Substitutions in a three-helix minibinder against a Prevotella BACON domain

The target was the BACON domain-containing protein from Prevotella sp.; the sequence used may be one domain of it. The chosen site posed a mixed chemical problem. Exposed aromatic rings asked for greasy or aromatic partners, but an arginine and several acids sat among them, and the loops between offered mostly glycine, serine and backbone. A binder had to cover the rings without leaving the charges unanswered. The binder was an 88-residue minibinder that met the site with its second and third helices.

No binding measurements support what follows: the structures and the rankings alike were computed, and are predictions.

Target sequence: MKWTSDRPGDPRKITATAEGGTYQLKCTNYGRPWIDNVTSQDTTIFGSSKEQDFRHIKYDWYDVLAKENTFYITLLPNTTGKERKLSIVVTAGDIFDHIEVTQNK

Starting design: QPAAYELANLTPEQRKAFIEEMRERLRNFKGLSPKIKSYASGKELREEEKEDLRGMRGFLKTRVKEYEVFPEFAKEAKDMKELLKLIQ

Backbone model:
């Protein structure tokens, strides 16, 4: 899958501030990719579960929204005193990709 | 995504662990199946729904090829093939 963003470097590798906020990236070669799963620490939330949406996973400190070809990743402030990470698996059906988020302490 | 030659090199314990990993990944199919059936029951689809079905078809084709080579998943692979027929 091919990606663009308004940040320098690889759009799929996001370094987020401790304050959090919303980060965007856009898939340029598929029109409606969706969220396979999101992993934080040892907890994986699947888009296919009955409590979640293939295009919107909200859990704990993160909110991942897929709208058309654009992904919106919203993070709560990090008050843990430690760096924390998010691994997002996305798909267009027969192809998968990974978005990695590191939120500063 | 093991190839046939990679499967031949697994110990019984490695094969068992791989099968359990594949079982966990079936959760995507369980959640996707009702949505595919809902789309297939509609006579006229919007362009967004047509695009979603194209992606879901590709997803099922990939999963069928991945799972059908394992006897442990023969039923699940068959169920995926039947679902593919609904949306072809």

On the target, the rings were Trp34, Phe46, Phe54 and Phe96, the arginine was Arg32, and the acids nearest the binder were Asp36 and Asp94. In the starting design, the second helix placed Arg27 on Phe46, Asn28 on Asp36, and Leu32 and Lys35 on Phe54. The third helix set Glu48, Glu51 and Asp52 around Arg32, and laid Phe59 against Trp34, Gly93 and Phe96. Each mutant below was built from the best design so far and compared with it.

Mutant 1. The substitution was G58T, in the third helix. Gly58 had only grazed the target's Gly93 and Asp94. Predicted affinity was about level with the starting design, which stayed the best design so far. Thr58 did settle against Asp94, but this contact at the rim seems to have been worth little, perhaps because a small polar side chain adds little there.

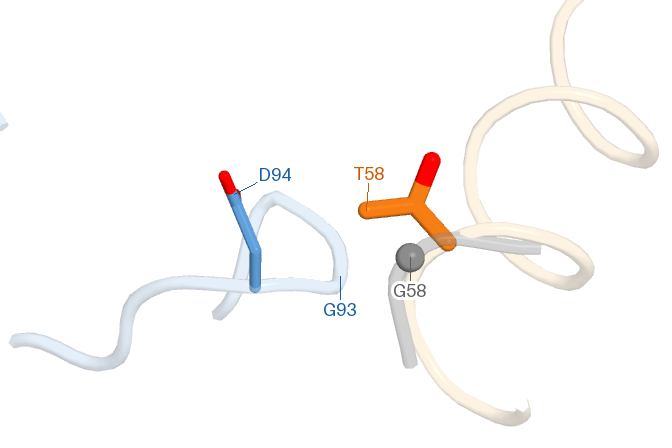
G58T on the binder beside target residues Gly93 and Asp94, with the old side chain in gray, the new one in orange and the target's residues in blue. In every panel, a dashed line is a polar contact in that particular model; the discussion ignores those that don't recur across predictions.

Mutant 2. Two substitutions were combined, G31D in the second helix and E48L in the third. Gly31 had lain close to the target's Ser48 with little contact, while Glu48 had packed against Arg32. The pair was expected to be a weaker binder and was not carried forward. The model gave no trustworthy placement for it, so there were no new contacts to read. One plausible reason is that leucine gave Arg32 no negative charge to pair with, though G31D may have contributed.

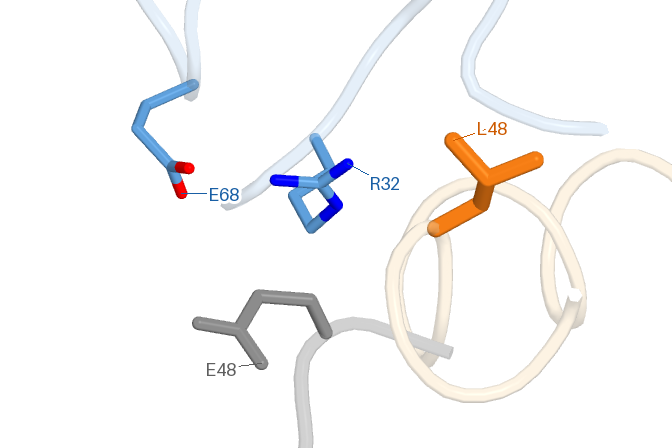
E48L, laid onto the earlier design's pose, near target residues Arg32 and Glu68.

Mutant 3. The substitutions were E24Y in the second helix and G55Y in the third. Glu24 had made slight contact with the target's Phe46, and Gly55 had sat close to Trp34, Ala92 and Gly93. The mutant ranked lower in the predictions, and the starting design was kept. No reliable complex came out of the modelling. Gly55 lay where the two proteins came close, so a bulky tyrosine may simply have been too large there; the effect of E24Y cannot be separated.

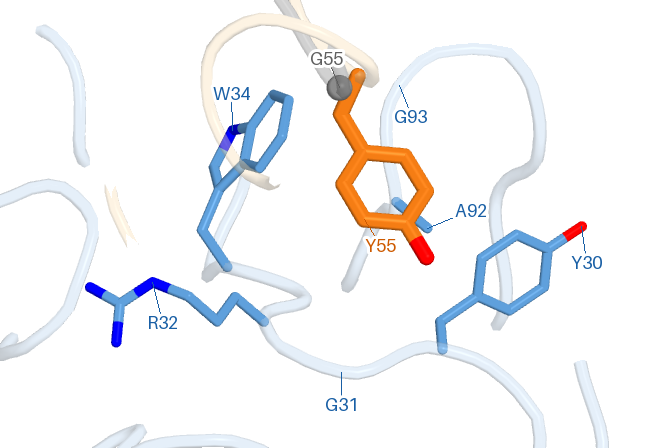
G55Y, laid onto the earlier design's pose, with target residues Tyr30, Gly31, Arg32, Trp34, Ala92 and Gly93.

Mutant 4. This one joined L32F in the second helix to E48A in the third. Leu32 had packed on the target's Phe54 and Glu48 on Arg32. Predicted binding was weaker, and neither substitution was kept. Again the predicted complex was too uncertain to show what the new side chains did. Alanine is small and uncharged, so the loss of Glu48's charge near Arg32 may have mattered, but L32F could equally have been at fault.

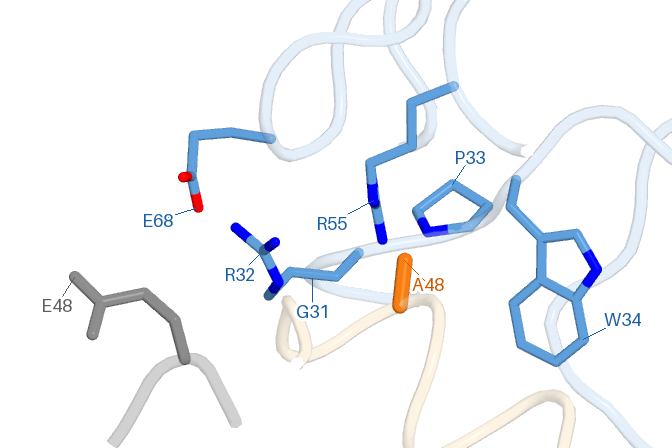
E48A, laid onto the earlier design's pose, near target residues Gly31, Arg32, Pro33, Trp34, Arg55 and Glu68.

Mutant 5. Three substitutions in the third helix came together: E48W, D52E and T62Q. Glu48 had packed on the target's Arg32; Asp52 had also packed there and formed salt bridges with Arg32 and Arg55; Thr62 had just brushed Asp94. The combination was computed to be unfavorable against the starting design, which remained in place. With no dependable pose, the contacts could not explain the drop. D52E kept the negative charge, so the exchange of Glu48 for a large neutral ring is one suspect, though not a proven one.

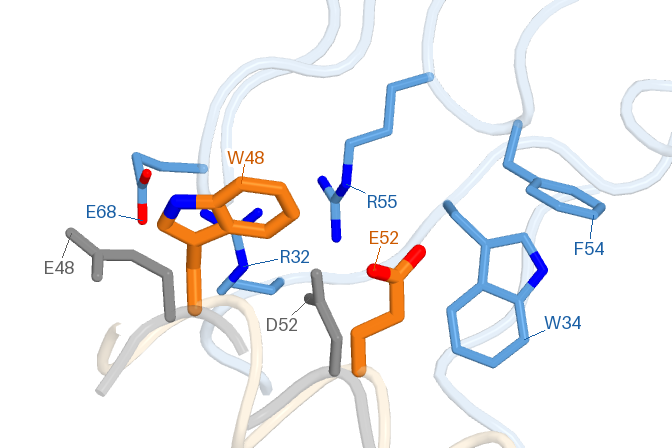
D52E and E48W, laid onto the earlier design's pose, near target residues Arg32, Trp34, Phe54, Arg55 and Glu68.

Mutant 6. The substitutions were L32V in the second helix, with D52S and F59L in the third. Leu32 had covered the target's Phe54, Asp52 had bridged Arg32 and Arg55, and Phe59 had rested on Trp34, Gly93 and Phe96. Predicted affinity fell, and all three were dropped. The modelled interface was not well defined. Each change gave up size, charge or an aromatic ring at a residue in contact with the target, which may together account for the fall, but none can be blamed alone.

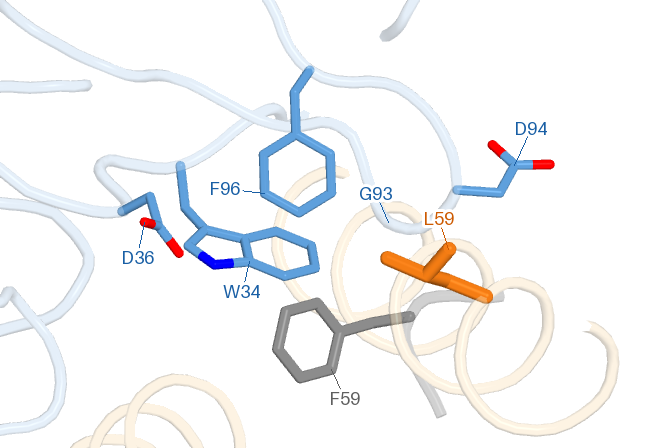
F59L, laid onto the earlier design's pose, with target residues Trp34, Asp36, Gly93, Asp94 and Phe96.

Mutant 7. E48R and G55P were made together in the third helix. Glu48 had packed on the target's Arg32, and Gly55 had lain lightly against Trp34, Ala92 and Gly93. The mutant was expected to be a weaker binder, so the starting design was retained. Its predicted pose could not be relied on. E48R set a positive charge where a negative one had faced Arg32, and repulsion is a likely cause; proline, a poor fit within a helix, may have added to it.

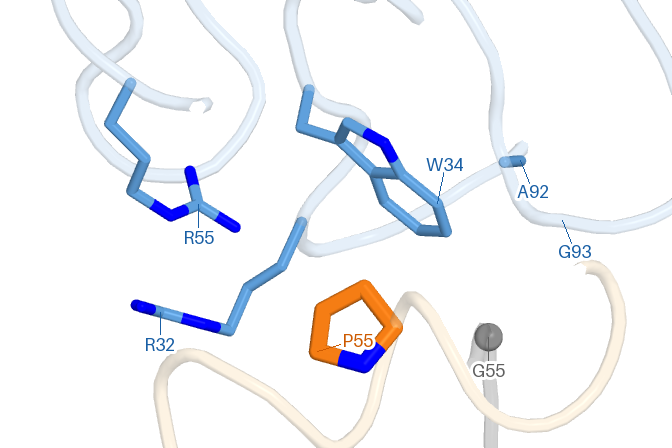
G55P near target residues Arg32, Trp34, Arg55, Ala92 and Gly93.

Mutant 8. A single substitution, G58N, returned to the third-helix glycine that had made only marginal contact with the target's Gly93 and Asp94. In the predictions it was roughly equal to the starting design, and it was not adopted. Asn58 packed on both Gly93 and Asp94, yet the added contact brought no clear gain. As with threonine at this position, a modest, uncharged polar side chain seems to have been tolerated rather than rewarded.

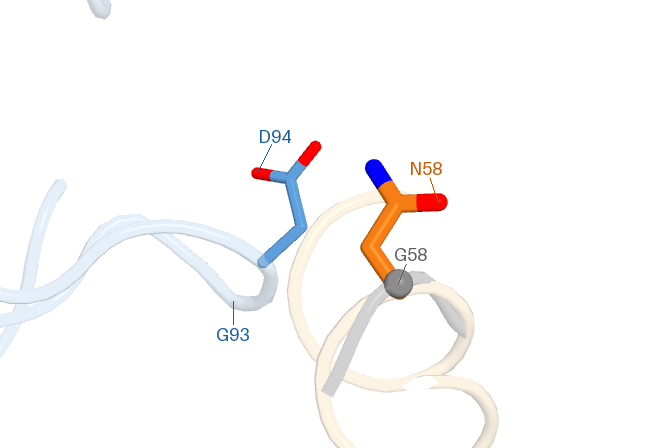
G58N beside target residues Gly93 and Asp94.

Mutant 9. The substitutions were E24Q in the second helix and F59Y in the third. Glu24 had hardly met the target's Phe46, and Phe59 had packed on Trp34, Gly93 and Phe96. Predicted binding was stronger, and both changes were carried forward into a new best design so far. Tyr59 kept Phe59's contacts, added Thr91 and formed a hydrogen bond to Asp36. Gln24 now packed on Phe46, as did Arg25, while Arg27 left that ring; Arg63 gained a salt bridge with Asp36. A likely reason is that tyrosine kept the aromatic ring and added a polar group for Asp36, but E24Q's share is unknown.

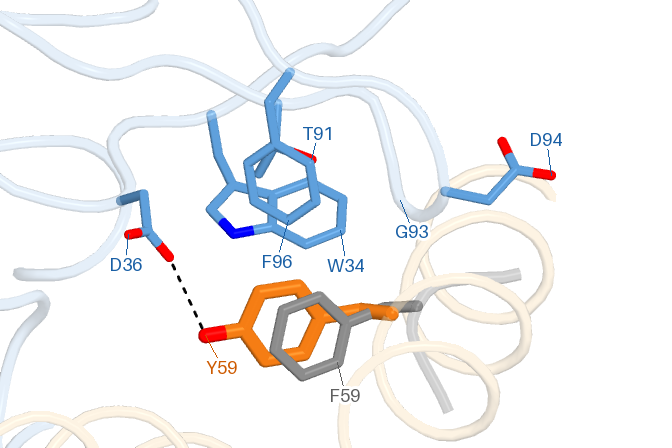
F59Y with target residues Trp34, Asp36, Thr91, Gly93, Asp94 and Phe96.

Mutant 10. E51F and Y59T were combined in the third helix. Glu51 had packed on the target's Gly31 and Arg32, its side chain hydrogen-bonded to the backbone of Gly31. Tyr59 had held the contacts just described. The mutant ranked far lower in the predictions, and neither change was kept. No confident complex was found. Threonine has no ring to set against Trp34 and Phe96, a plausible cause of the large loss, but this mutant alone could not clear E51F.

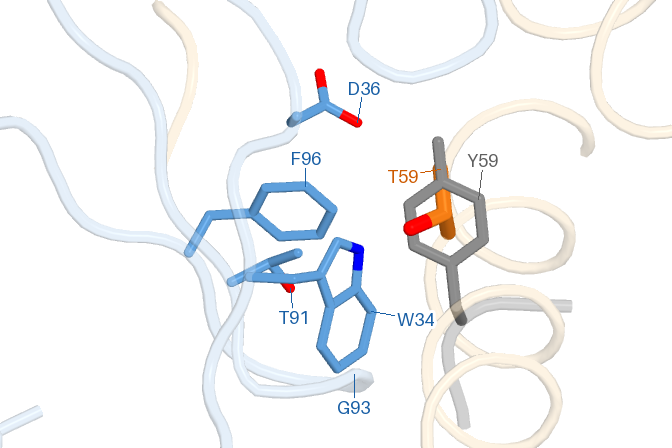
Y59T near target residues Trp34, Asp36, Thr91, Gly93 and Phe96.

Mutant 11. The pair was N28A in the second helix and M56F in the third. Asn28's side chain had hydrogen-bonded to Asp36 and to the backbone of Asp36 and Gly47, and had packed on Phe46, all on the target. Met56 had only skimmed Trp34 and Phe54. Predicted affinity rose by a large margin, and both substitutions were carried forward. Phe56 now packed on Trp34 and Phe54, and Ala28 stayed on Phe46. Leu32 also reached Trp34, and Arg27 returned to Phe46, while Gln24 and Arg25 moved off it; Glu48's backbone gained a hydrogen bond to Arg32, and Tyr59 lost its bond to Asp36. The new aromatic packing may have outweighed the lost hydrogen bonds, although the two changes were never tested apart.

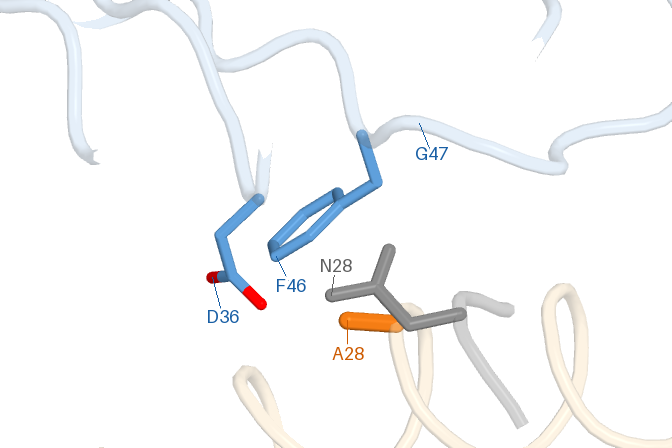
N28A near target residues Asp36, Phe46 and Gly47.

Mutant 12. Three substitutions were made: Q1M in the N-terminal loop, L32D in the second helix and R63M in the third. Gln1 had no lasting contact with the target. Leu32 had packed on Trp34, Ser48 and Phe54, and Arg63 on Phe96. Predicted binding was far weaker, and the best design so far did not change. The pose was too uncertain to interpret. L32D would have put a charged group against the rings of Trp34 and Phe54, a likely penalty, but R63M also removed a positive charge, so the blame stays shared.

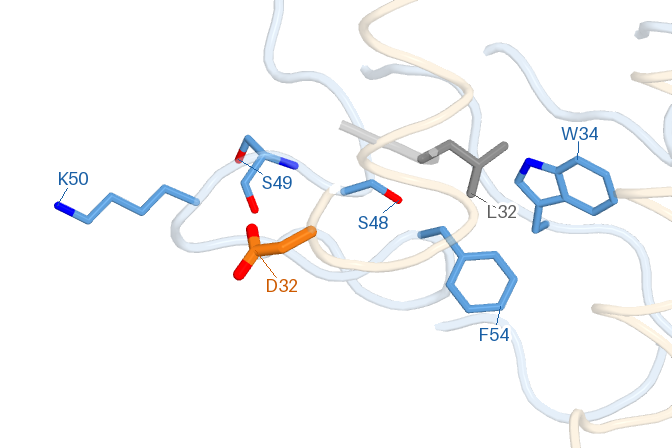
L32D, laid onto the earlier design's pose, with target residues Trp34, Ser48, Ser49, Lys50 and Phe54.

Mutant 13. This mutant carried Q1S in the N-terminal loop, with E21F and P34D in the second helix. None of the three original residues had held a steady contact with the target. The combination was computed to be favorable, and all three became part of the best design so far. Phe21 packed on the target's Phe46, where Gln24 and Arg25 joined it as Arg27 left; the backbone of Ala28 hydrogen-bonded to Ser48. Leu32 lost its packing on Trp34 and Phe54. Ser1 and Asp34 still touched nothing steadily, so the new ring on Phe46 is the likeliest source of the gain, though this was not isolated.

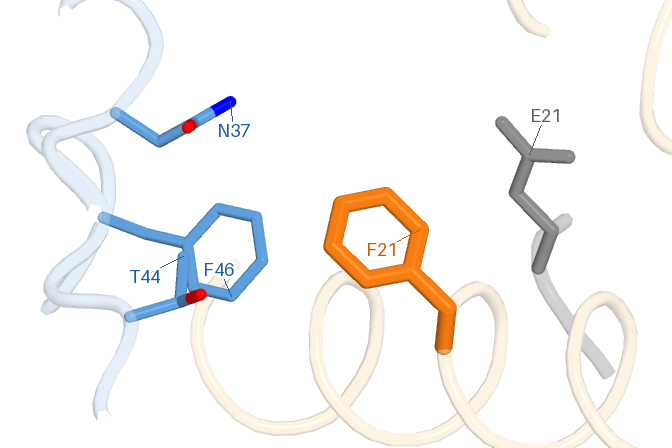
E21F near target residues Asn37, Thr44 and Phe46.

Mutant 14. The substitutions were R25K and F29M in the second helix, with E48A in the third. Arg25 had packed on the target's Phe46, Phe29 had lightly touched Ser48, and Glu48 had packed on Arg32. Predicted affinity fell, and none of them was adopted. All three new side chains kept the neighbors of the old ones, but Ala28 lost its packing on Ser49 and Arg63 its packing on Phe96. Alanine still met Arg32 but brought no charge to it, which may be part of the reason.

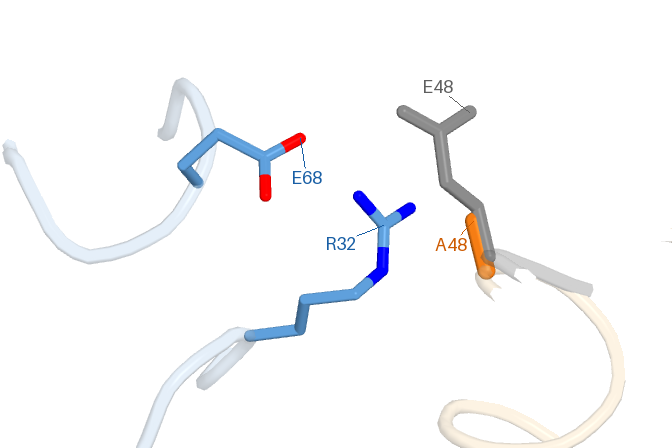
E48A near target residues Arg32 and Glu68.

Mutant 15. E51D and G58D were introduced together in the third helix. Glu51 had packed on the target's Arg32, and Gly58 had been at the edge of Gly93 and Asp94. The result was expected to be a much weaker binder, and the earlier design stood. Asp51 scarcely reached Arg32. Asp58 packed on Gly93 and Asp94, but with its negative charge close to that of Asp94. Asp52 gained a salt bridge with Arg55, while Tyr59 lost a backbone hydrogen bond with Gly93. Repulsion between the two acids is a reasonable explanation, with the shortened residue 51 a possible second one.

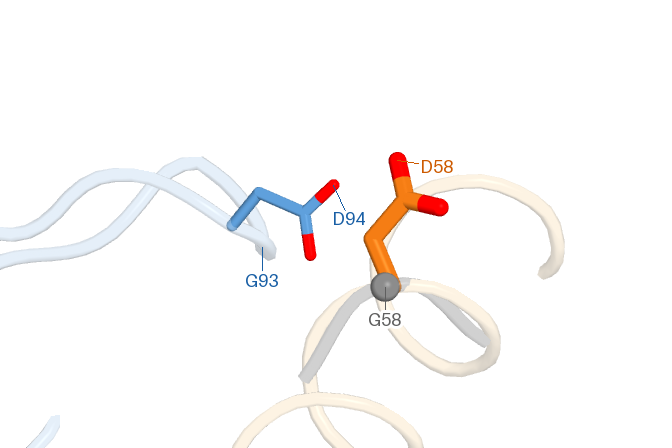
G58D beside target residues Gly93 and Asp94.

Mutant 16. E51F was made on its own in the third helix, replacing the glutamate that packed on the target's Arg32. The predictions placed this mutant higher, and the substitution was carried forward. Phe51 packed on both Gly31 and Arg32, and the neighboring Asp52 now also packed on Phe54. An aromatic ring can pack well on an arginine side chain, which probably explains the gain. Because nothing else was changed, the improvement belongs to E51F, at least in this background.

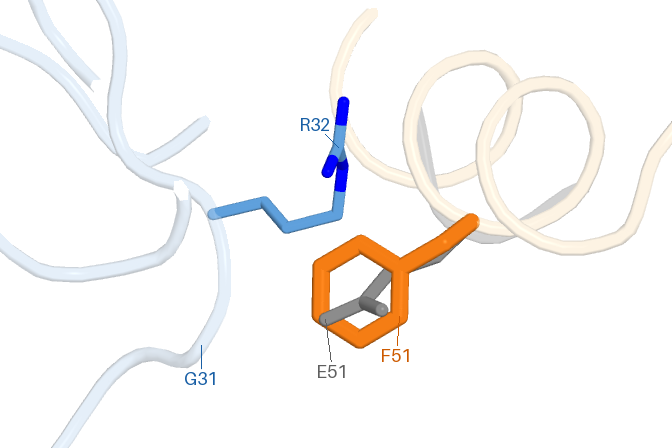
E51F with target residues Gly31 and Arg32.

Mutant 17. The substitutions were E20K and K35T in the second helix and E47A in the third. Lys35 had packed on the target's Phe54; Glu20 and Glu47 had no steady contact with the target. Predicted binding was much weaker, and all three were set aside. Thr35 still packed on Phe54, and Lys20 and Ala47 remained clear of the target. The only listed loss was Leu32's packing on Ser48. These contacts do not explain so large a drop, and no single change can be held responsible.

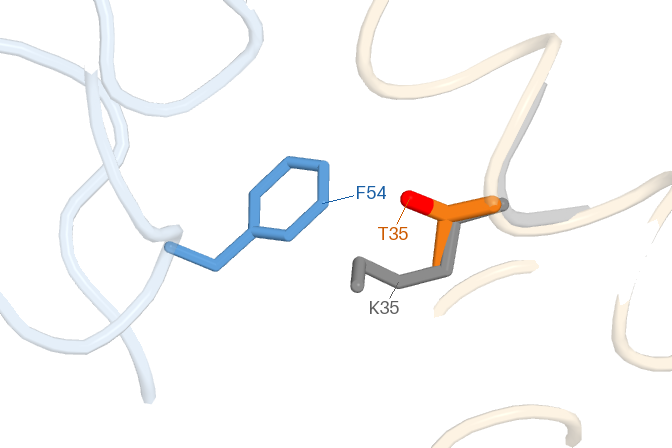
K35T near target residue Phe54.

Mutant 18. K30G in the second helix was paired with E48A in the third. Lys30 had made only slight contact with the target's Ser48 and Lys50, whereas Glu48 had packed on Arg32 and formed a salt bridge with it. The mutant ranked far lower in the predictions, and the best design so far was left as it was. Gly30 made the same faint contacts as before, but Ala48 had little hold on Arg32, and Leu32 no longer packed on Ser48. Loss of the salt bridge is the clearest candidate, with the part played by K30G unknown.

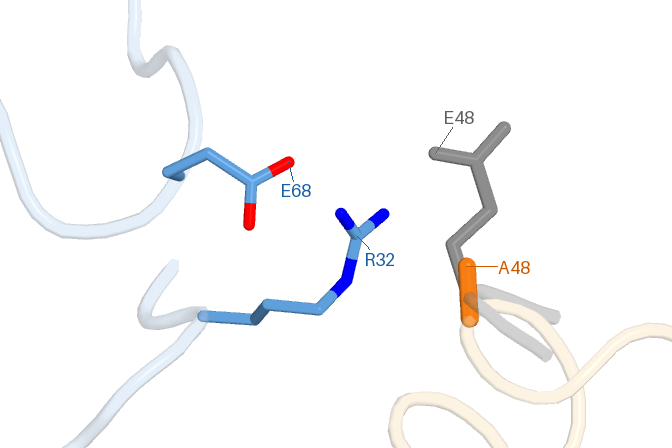
E48A near target residues Arg32 and Glu68, in the mutant that also carried K30G.

Mutant 19. Three substitutions were combined: F29M in the second helix, with E48A and R63V in the third. Phe29 had sat near the target's Ser48 with little contact. Glu48 had packed on and bridged to Arg32, and Arg63 had paired with Asp36 while packing on Phe96. The mutant was computed to be strongly unfavorable, and nothing from it was kept. No trustworthy pose was available. Two charge pairings could no longer form, with Arg32 and with Asp36, which may well account for much of the loss.

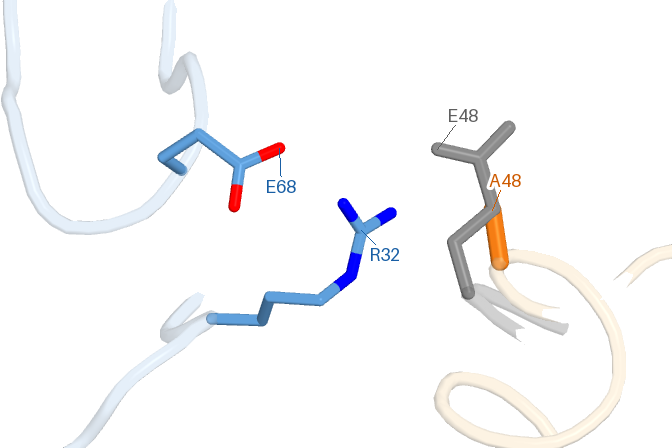
E48A near target residues Arg32 and Glu68, in the mutant that also carried F29M and R63V.

The best design overall was therefore mutant 16. It carried Q1S, E21F, E24Q, N28A, P34D, E51F, M56F and F59Y, and it was predicted to bind far more strongly than the starting design.

Final design: SPAAYELANLTPEQRKAFIEFMRQRLRAFKGLSDKIKSYASGKELREEEKFDLRGFRGYLKTRVKEYEVFPEFAKEAKDMKELLKLIQ

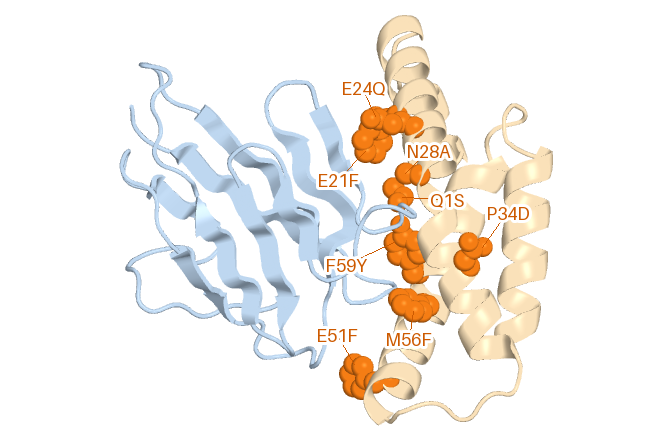
The whole final complex, with the target in pale blue, the binder in pale orange and the side chains that differ from the start as orange spheres.

What this target wanted from a binder, according to the predictions, was aromatic cover with matched charges around it. In the second helix, Phe21, Gln24, Arg25 and Ala28 gathered on the target's Phe46. An aromatic at 21 and a small residue at 28 were both part of improved designs, though neither was tested alone. Ala28, Gly31 and Leu32 also met the Ser48 loop through their backbones. Position 32 seemed best left as leucine: phenylalanine, valine and aspartate all appeared in weaker mutants, always with other changes.

In the third helix, Phe56 covered Trp34 and Phe54, and Tyr59 covered Trp34 and Phe96 while hydrogen-bonding to Asp36. The predictions favored an aromatic at 59, ideally with a polar group; leucine and threonine there came with losses. Arg32 was best met by a mixed set: a ring at 51, the one clearly isolated gain, beside acids at 48 and 52. Every replacement of Glu48 accompanied a drop, whether leucine, alanine, tryptophan or arginine, though never by itself. Arg63 was worth keeping opposite Asp36, with the same caution.

The things to avoid were a negative charge at 58, close to Asp94, where threonine and asparagine were merely neutral, and bulk or proline at Gly55. Lys30 and Lys35 were also safer left alone, since the mutants that changed them fell far, for reasons the contacts only partly showed.